Student: The target is a DUF5615 domain-containing protein from Verrucomicrobiae, possibly just one domain of it, and the binder is a nanobody.

Target: MSELCLHLDEDAEAHALVRALRDRGVDVTTTSEEGLVEVSDEGQLDWAAAAGRVLLTYNAADFCRLHANRIQTGRHHAGIIVAEQQRLPVGELMRRVLRIRARLSAEVMRDRIEFLNRW

Starting nanobody: EVQLQASGGGLVQAGGSLRLSCAASRSLSEFLNFGWYRQAPGKQRELVASIDSDGDTYYPDSVKGRFAISRDNAENTVYLQMNSLKPEDTAVYYCNTLTWSVDDFWGQGTQVTVSS

Backbone model:
Amino acid sequence: MSELCLHLDEDAEAHALVRALRDRGVDVTTTSEEGLVEVSDEGQLDWAAAAGRVLLTYNAADFCRLHANRIQTGRHHAGIIVAEQQRLPVGELMRRVLRIRARLSAEVMRDRIEFLNRW
Amino acid sequence: EVQLQASGGGLVQAGGSLRLSCAASRSLSEFLNFGWYRQAPGKQRELVASIDSDGDTYYPDSVKGRFAISRDNAENTVYLQMNSLKPEDTAVYYCNTLTWSVDDFWGQGTQVTVSS
Repeated sequence: MSELCLHLDEDAEAHALVRALRDRGVDVTTTSEEGLVEVSDEGQLDWAAAAGRVLLTYNAADFCRLHANRIQTGRHHAGIIVAEQQRLPVGELMRRVLRIRARLSAEVMRDRIEFLNRW
Repeated sequence: EVQLQASGGGLVQAGGSLRLSCAASRSLSEFLNFGWYRQAPGKQRELVASIDSDGDTYYPDSVKGRFAISRDNAENTVYLQMNSLKPEDTAVYYCNTLTWSVDDFWGQGTQVTVSS
């Protein structure tokens, strides 16, 4: 079973979070580093899927809509993690992401959406 | 080895102010974040303020607007300014830090007592 690789969309790529994830050995890409800043939310999700990466986002509304549409139309994604609109302290955010990583594989996250407030 | 020394607690009347200090044994840049927690008798420890390496702060609604966390890198010290104190703020206050690997370190507590 494969460990999660993450792609952080623009709203989720705070330097503290990116560094902490990488220091913990998590494979992380960001929208800024990949040159995807002008790419739509759907384009971000497509890019992440092609790269085998779970997308981490604060934009629950758009990504819940994209998720539902893909399930209804037989399209796929590599997984979505939704952070709370009200930002958590970085330590709590890290603990929840690490709990997901410890319990769910990349294969299990395929076509799945998870909400950090439930972890 | 990481050591945190919290101080500044005491007895204060409702409406008053206190400033807590947390002195770290290492440069503050070695840590992901710092936090202040409190624990009243019979209750679970709760976060009341944090500041991360990006300078982003967090406060729960119960203290937002009354408490302010700050840091002084030159003194390796983190502060909690507590204003408009209420009897409900009475607790033992603890400072905490996380390394970049998310390993916890805790200081000893300092008692804050707010009289009505």

How does it sit?

Tutor: Every structure and outcome here is a computed prediction, with no laboratory measurement behind it. Numbering runs sequentially along each chain, without an antibody scheme.

The nanobody lies across two target helices. On one, its CDR3 residue Trp100 rests against Ala16, Arg19, Ala20 and Asp23, the backbone of Ser101 hydrogen-bonds to Arg24, and Asp54 in CDR2 hydrogen-bonds to the backbone of Ala16. On the other, the binder's Asn33 and Asp52 meet Val90, Leu98 meets Gly91, Val102 meets Met94, and Asp104 forms a salt bridge with Arg95. The binder's Leu32 spans both helices, while its Leu47 and Tyr58 cover Pro89 in a target loop.

Student: How would you describe the impact of S29Q on binding?

Tutor: Negligible, most likely. Neither serine nor glutamine at this CDR1 position keeps a steady contact with the target, so the extra length probably has nothing to act on. The starting design remains the running best.

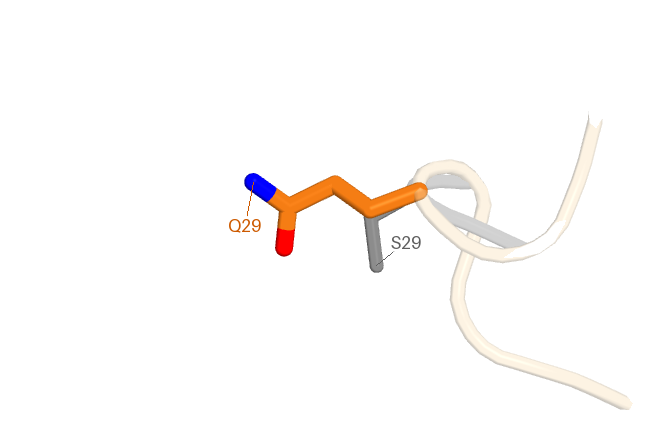
S29Q has no target residue near enough to draw; in these close-ups the old side chain is gray, the new one orange and target residues blue. Here and below, any dashes link polar atoms that lie close in one sampled model; only those that persist from model to model count as bonds in the text.

Student: If the binder carried D104E, would its binding get stronger?

Tutor: No, it is predicted to weaken instead. Both acids form the salt bridge from CDR3 to the target's Arg95, so the contacts don't explain the loss. Glutamate's longer, more flexible chain may cost more to hold in place.

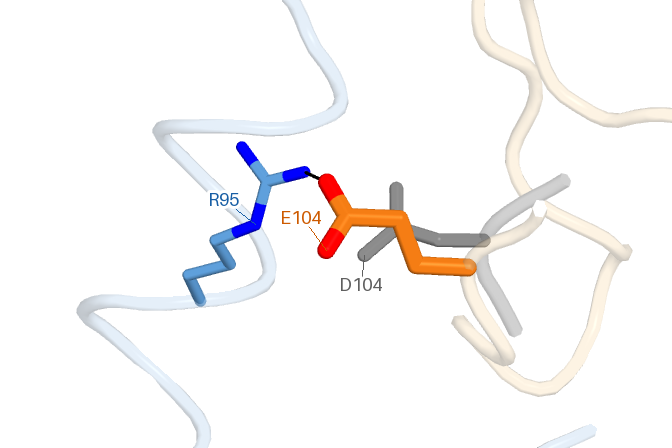
D104E beside the target's Arg95.

Student: Does D54Y/D104Y sacrifice binding strength?

Tutor: Yes, a great deal of predicted strength is sacrificed, and the variant has no reliable placement on the target. Asp54 bonds to the backbone of the target's Ala16, and Asp104 pairs with its Arg95. Bulky, neutral rings could disrupt either interaction, and we can't divide the blame.

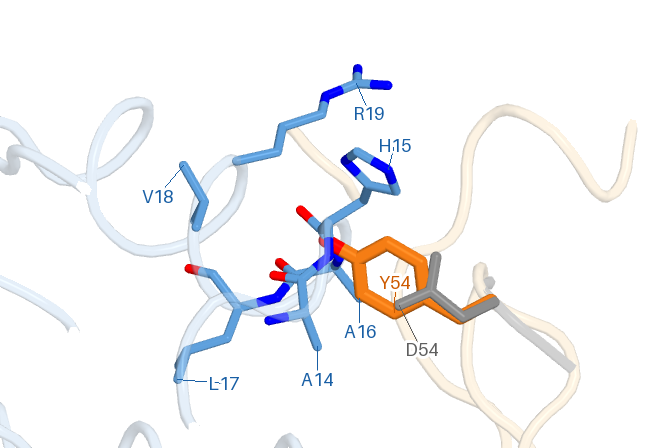
D54Y, laid onto the earlier design's pose, with target residues Ala14 through Arg19.

Student: What impact does S50Y have?

Tutor: Strongly negative, most likely. Ser50 in CDR2 only grazes the target's Pro89, and with tyrosine the binding arrangement becomes uncertain. Aromatic rings often stack well on proline, but the binder's Leu47 and Tyr58 already sit there, so another ring may not fit.

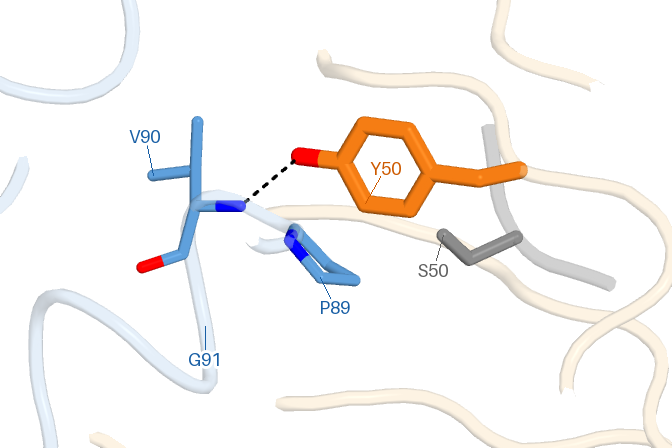
S50Y near the target's Pro89, Val90 and Gly91.

Student: Would N33W make binding stronger?

Tutor: No, the prediction is that it weakens. Asn33 in CDR1 touches the target's Val90, and tryptophan extends that to Pro89 and Gly91. New hydrogen bonds appear too, from the binder's Tyr37 to Glu92 and Arg95, and from its Asn96 to Arg95. However, Asp54 stops packing against the target's Ala16. The ring may tip the nanobody toward one helix at the other's expense, so added contacts needn't mean a better design.

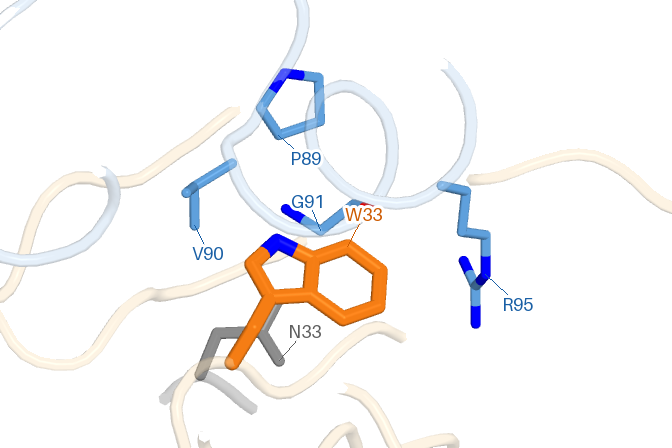
N33W with the target's Pro89, Val90, Gly91 and Arg95.

Student: Does S53R/D104N cost binding strength?

Tutor: Yes, the predicted cost is large, and no dependable pose emerges. Ser53 in CDR2 just brushes the target's Ala16, and arginine puts a long, positive chain there. Asparagine at 104 keeps aspartate's shape but lacks the charge that pairs with the target's Arg95. Either mutation could be responsible.

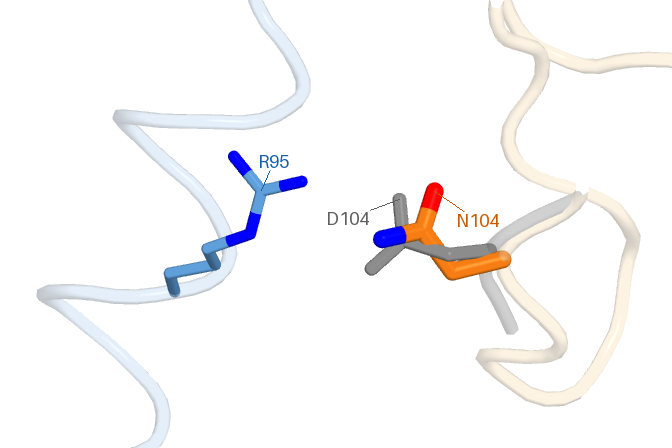
D104N, laid onto the earlier design's pose, beside the target's Arg95.

Student: How would you describe the impact of N33L?

Tutor: Very negative, most likely. Asn33 lies against the target's Val90, which might seem to invite a hydrophobic partner, yet the leucine variant can't be placed with confidence. Leucine is close to asparagine in size, so the loss of polarity may be what matters.

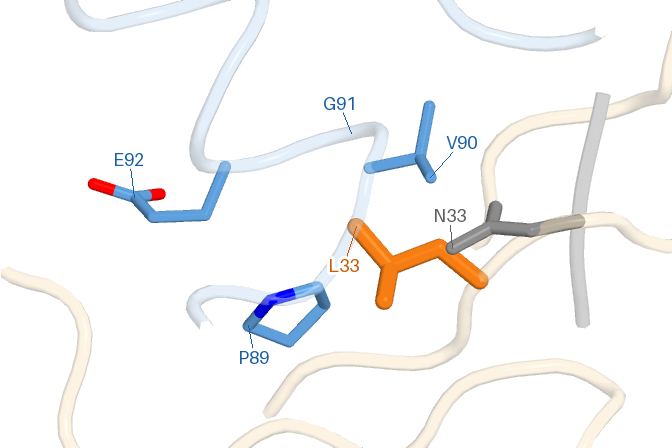
N33L near the target's Pro89, Val90, Gly91 and Glu92.

Student: With S50G/D54E, would binding get stronger?

Tutor: No, it is expected to weaken sharply, and the pose becomes doubtful. Glycine removes the binder's light touch on the target's Pro89 and may loosen CDR2. Glutamate keeps the charge at 54 but could overshoot the backbone of the target's Ala16. This trial can't separate the two effects.

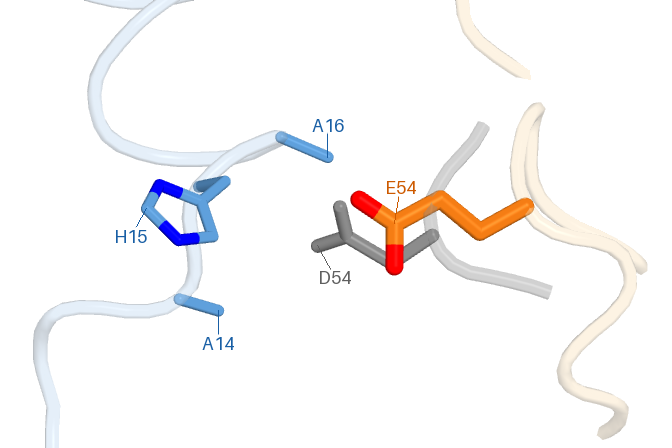
D54E near the target's Ala14, His15 and Ala16.

Student: Does N33D sacrifice binding strength?

Tutor: No, predicted strength improves, and this becomes the running best. Aspartate touches the target's Val90 as asparagine does, while the binder's Asp54 gains a hydrogen bond to the backbone of His15. Keeping a small, polar shape may let the nanobody settle better. A negative charge could also suit a surface with Arg95 nearby, though Asp33 forms no salt bridge.

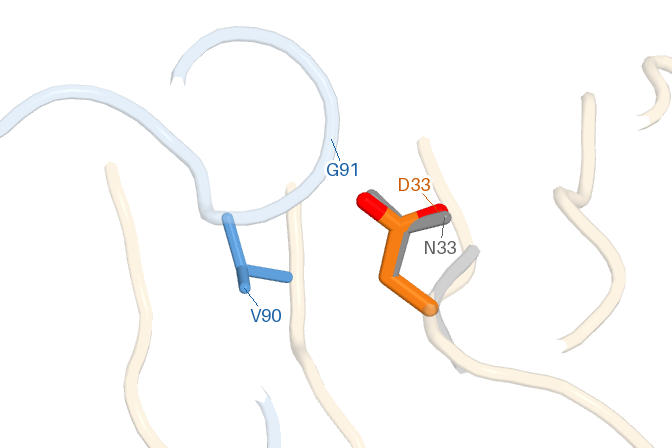
N33D beside the target's Val90 and Gly91.

Student: What is the impact of S50T/W100Y?

Tutor: Positive, most likely, and both mutations join N33D in the running best. Threonine's extra methyl group turns serine's glancing touch into real packing on the target's Pro89, plausibly filling a gap too small for tyrosine. At 100, tyrosine gives up tryptophan's contact with the target's Ala16 but still covers Arg19, Ala20 and Asp23, where a ring with a polar tip seems apt. The gain belongs to the pair, since neither is tried alone.

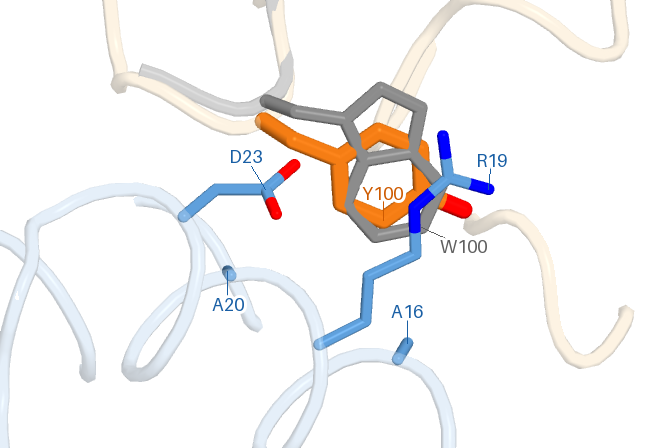
W100Y with the target's Ala16, Arg19, Ala20 and Asp23.

Student: If the binder carried L98E/Y100F, would it bind more strongly?

Tutor: No, modelled binding weakens greatly. In the running best, the binder's Leu98 leans on the target's Arg95, and glutamate turns that into a salt bridge. Phenylalanine meets the same target residues as Tyr100. The contacts alone don't account for the drop. Partly burying a charge may cost more than the bridge repays, or the missing hydroxyl may matter.

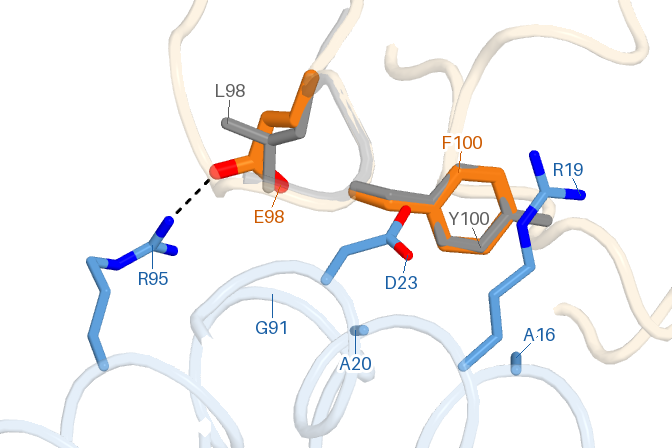
L98E/Y100F with the target's Ala16, Arg19, Ala20, Asp23, Gly91 and Arg95.

Student: Does L98G give up binding strength?

Tutor: Yes, much of it in the prediction, and no convincing complex forms. Glycine removes the side chain lying against the target's Arg95 and makes CDR3 more flexible. Leucine probably supplies useful nonpolar bulk, which glutamate would also fail to match.

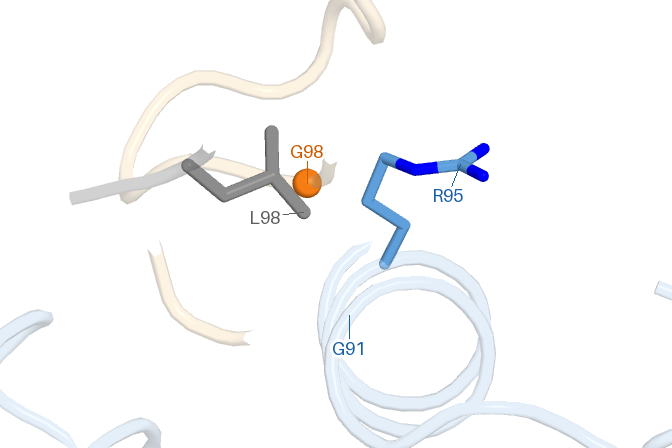
L98G near the target's Gly91 and Arg95.

Student: How would you describe the impact of L32F?

Tutor: Heavily negative, most likely. Leu32 in CDR1 fits against the target's Ala16, Ala20 and Val90, a hydrophobic patch shared by both helices. With phenylalanine, the nanobody's position is unresolved. The chemistry is similar, so the larger, flat ring is probably the wrong shape for that space.

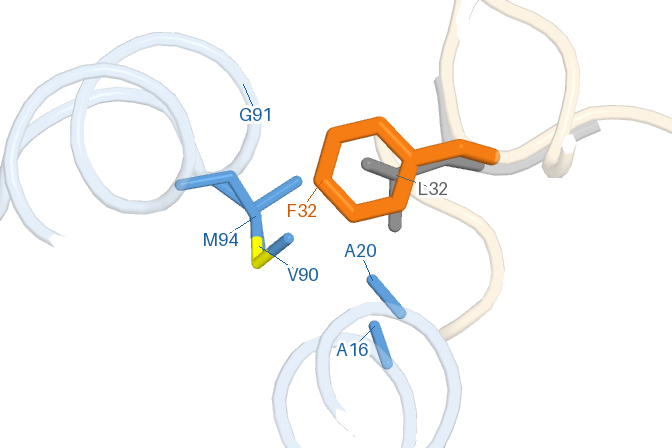
L32F, laid onto the earlier design's pose, with the target's Ala16, Ala20, Val90, Gly91 and Met94.

Student: Would S53V strengthen binding?

Tutor: No, predicted binding falls steeply. Valine packs against the target's Ala16, which serine hardly reaches, so the contacts offer no explanation. A branched side chain might distort the CDR2 turn that positions Asp54. Serine's small size may be its value, which would also fit the earlier arginine variant.

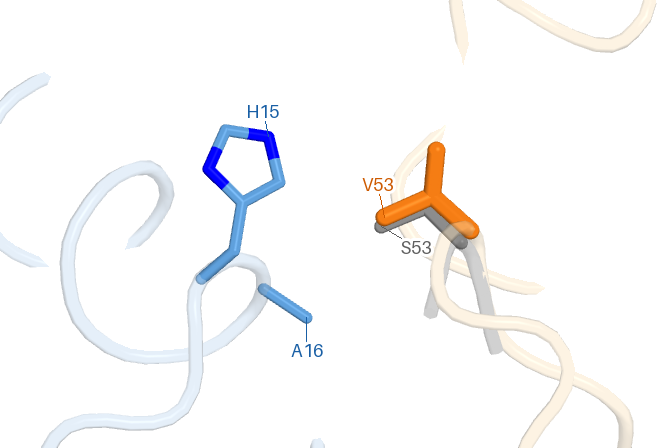
S53V beside the target's His15 and Ala16.

Student: Does D33K sacrifice binding strength?

Tutor: Yes, the expected loss is large, with no trustworthy pose. In the running best, Asp33 only skims the target's Val90 and Gly91. Lysine adds length and reverses the charge near the target's Arg95. Alongside the tryptophan and leucine results, this suggests the position needs something short and polar, preferably acidic.

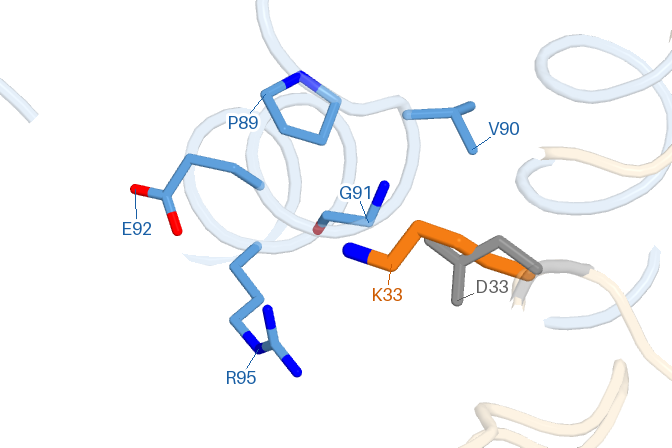
D33K, laid onto the earlier design's pose, with the target's Pro89, Val90, Gly91, Glu92 and Arg95.

Student: What impact does D54Y/Y100F have?

Tutor: Severely negative, most likely, and the docking is uncertain. Asp54 now hydrogen-bonds to the backbone of the target's His15 and Ala16. A short carboxylate suits the exposed backbone at the start of a helix, and tyrosine would struggle to copy it. Phenylalanine also removes Tyr100's hydroxyl from the area around the target's Arg19 and Asp23. Each mutation appears in an earlier unfavorable pair, but neither is isolated.

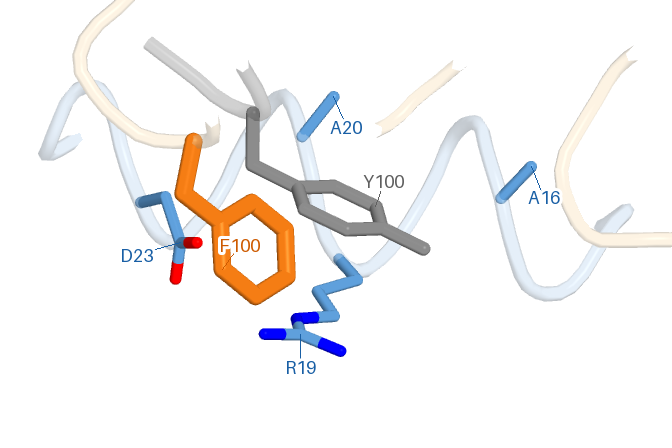
Y100F, laid onto the earlier design's pose, with the target's Ala16, Arg19, Ala20 and Asp23.

Student: If the binder carried V102M, would its binding get stronger?

Tutor: Yes, it is predicted to get stronger, and the mutation is carried into the running best. Val102 in CDR3 touches only the target's Met94. Methionine keeps that contact and also reaches Arg24 and Gly91. Its long, unbranched chain seems able to bend into the space between the helices and engage both.

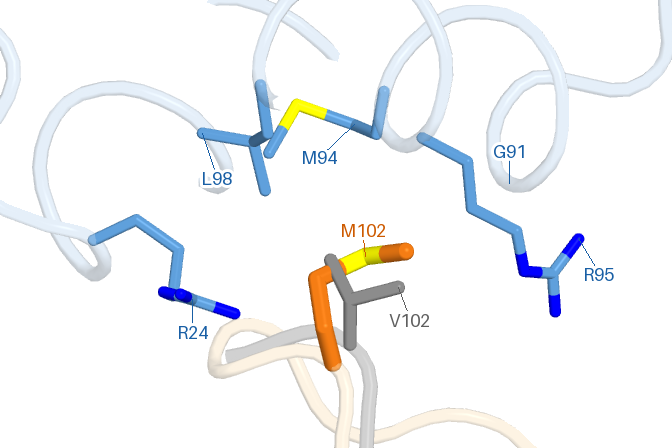
V102M with the target's Arg24, Gly91, Met94, Arg95 and Leu98.

Student: Does D54W/M102T cost binding strength?

Tutor: Yes, computed strength drops a long way, and the nanobody finds no settled position. Tryptophan can't reproduce Asp54's bonds to the backbone of the target's His15 and Ala16. Threonine is short and branched, like valine, and probably loses methionine's reach to Arg24 and Gly91. Both mutations may contribute.

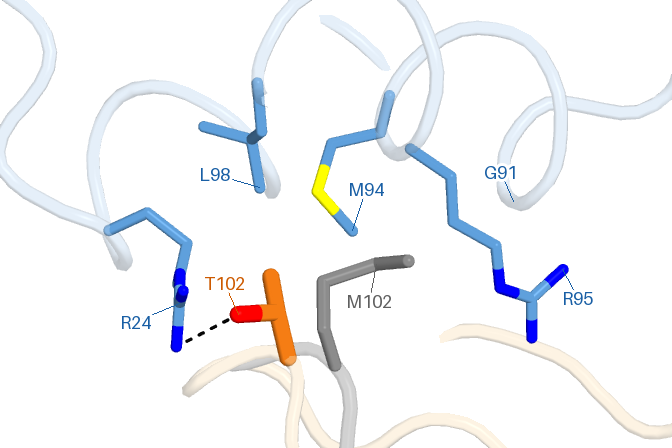
M102T with the target's Arg24, Gly91, Met94, Arg95 and Leu98.

Student: How would you describe the impact of M102F?

Tutor: Strongly negative, most likely. Phenylalanine keeps the contact with the target's Met94 and picks up Arg95, but loses Arg24 and Gly91. It therefore touches just one helix. A rigid ring apparently can't follow methionine's path, so being large and hydrophobic isn't enough here.

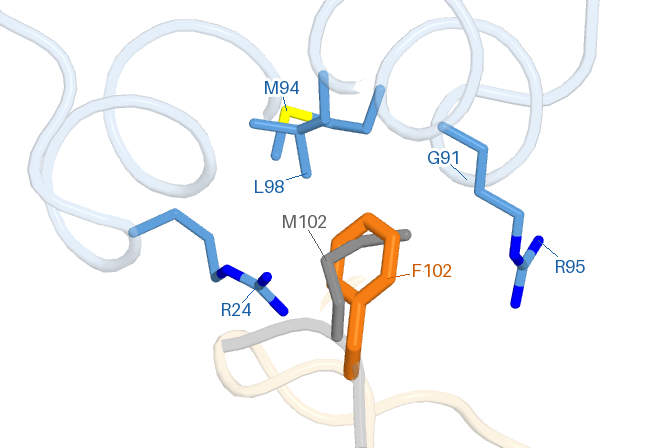
M102F with the target's Arg24, Gly91, Met94, Arg95 and Leu98.

Student: Which design is best overall?

Tutor: The one carrying N33D/S50T/W100Y/V102M. It is predicted to bind far better than the start, and its interface is modelled with confidence.

Final nanobody: EVQLQASGGGLVQAGGSLRLSCAASRSLSEFLDFGWYRQAPGKQRELVATIDSDGDTYYPDSVKGRFAISRDNAENTVYLQMNSLKPEDTAVYYCNTLTYSMDDFWGQGTQVTVSS

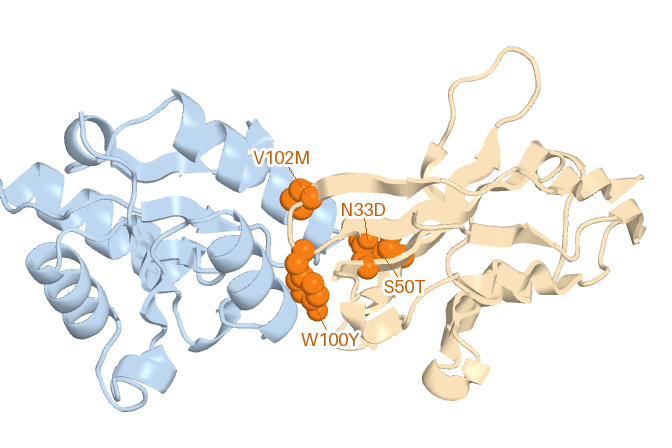
The final complex, with the target pale blue, the binder pale orange and the side chains that differ from the start as orange spheres.

Student: So what does this target want from a binder?

Tutor: The predictions favor a close fit across both helices. Binder positions 32 and 102 link them, with leucine on the target's Ala16, Ala20 and Val90, and flexible methionine reaching Arg24, Gly91 and Met94.

They favor a short acid at binder position 33, beside Val90, and support keeping Asp54 on the backbone of His15 and Ala16, though its replacements all come in pairs. Threonine at 50, against Pro89, and tyrosine at 100, over Arg19, Ala20 and Asp23, are favored together. The binder's Asp52 on Val90, Tyr58 on Pro89 and Ser101 backbone bond to Arg24 persist but are never varied. Ser53, Leu98 and Asp104 seem worth keeping, although none is a steady contact in the final model.

The predictions argue against aromatic rings at 32, 33, 50 and 102, leucine or lysine at 33, valine at 53, glycine at 98 and a longer acid at 104. An extra contact or salt bridge is no guarantee of improvement, and size and shape seem to matter as much as matching chemistry.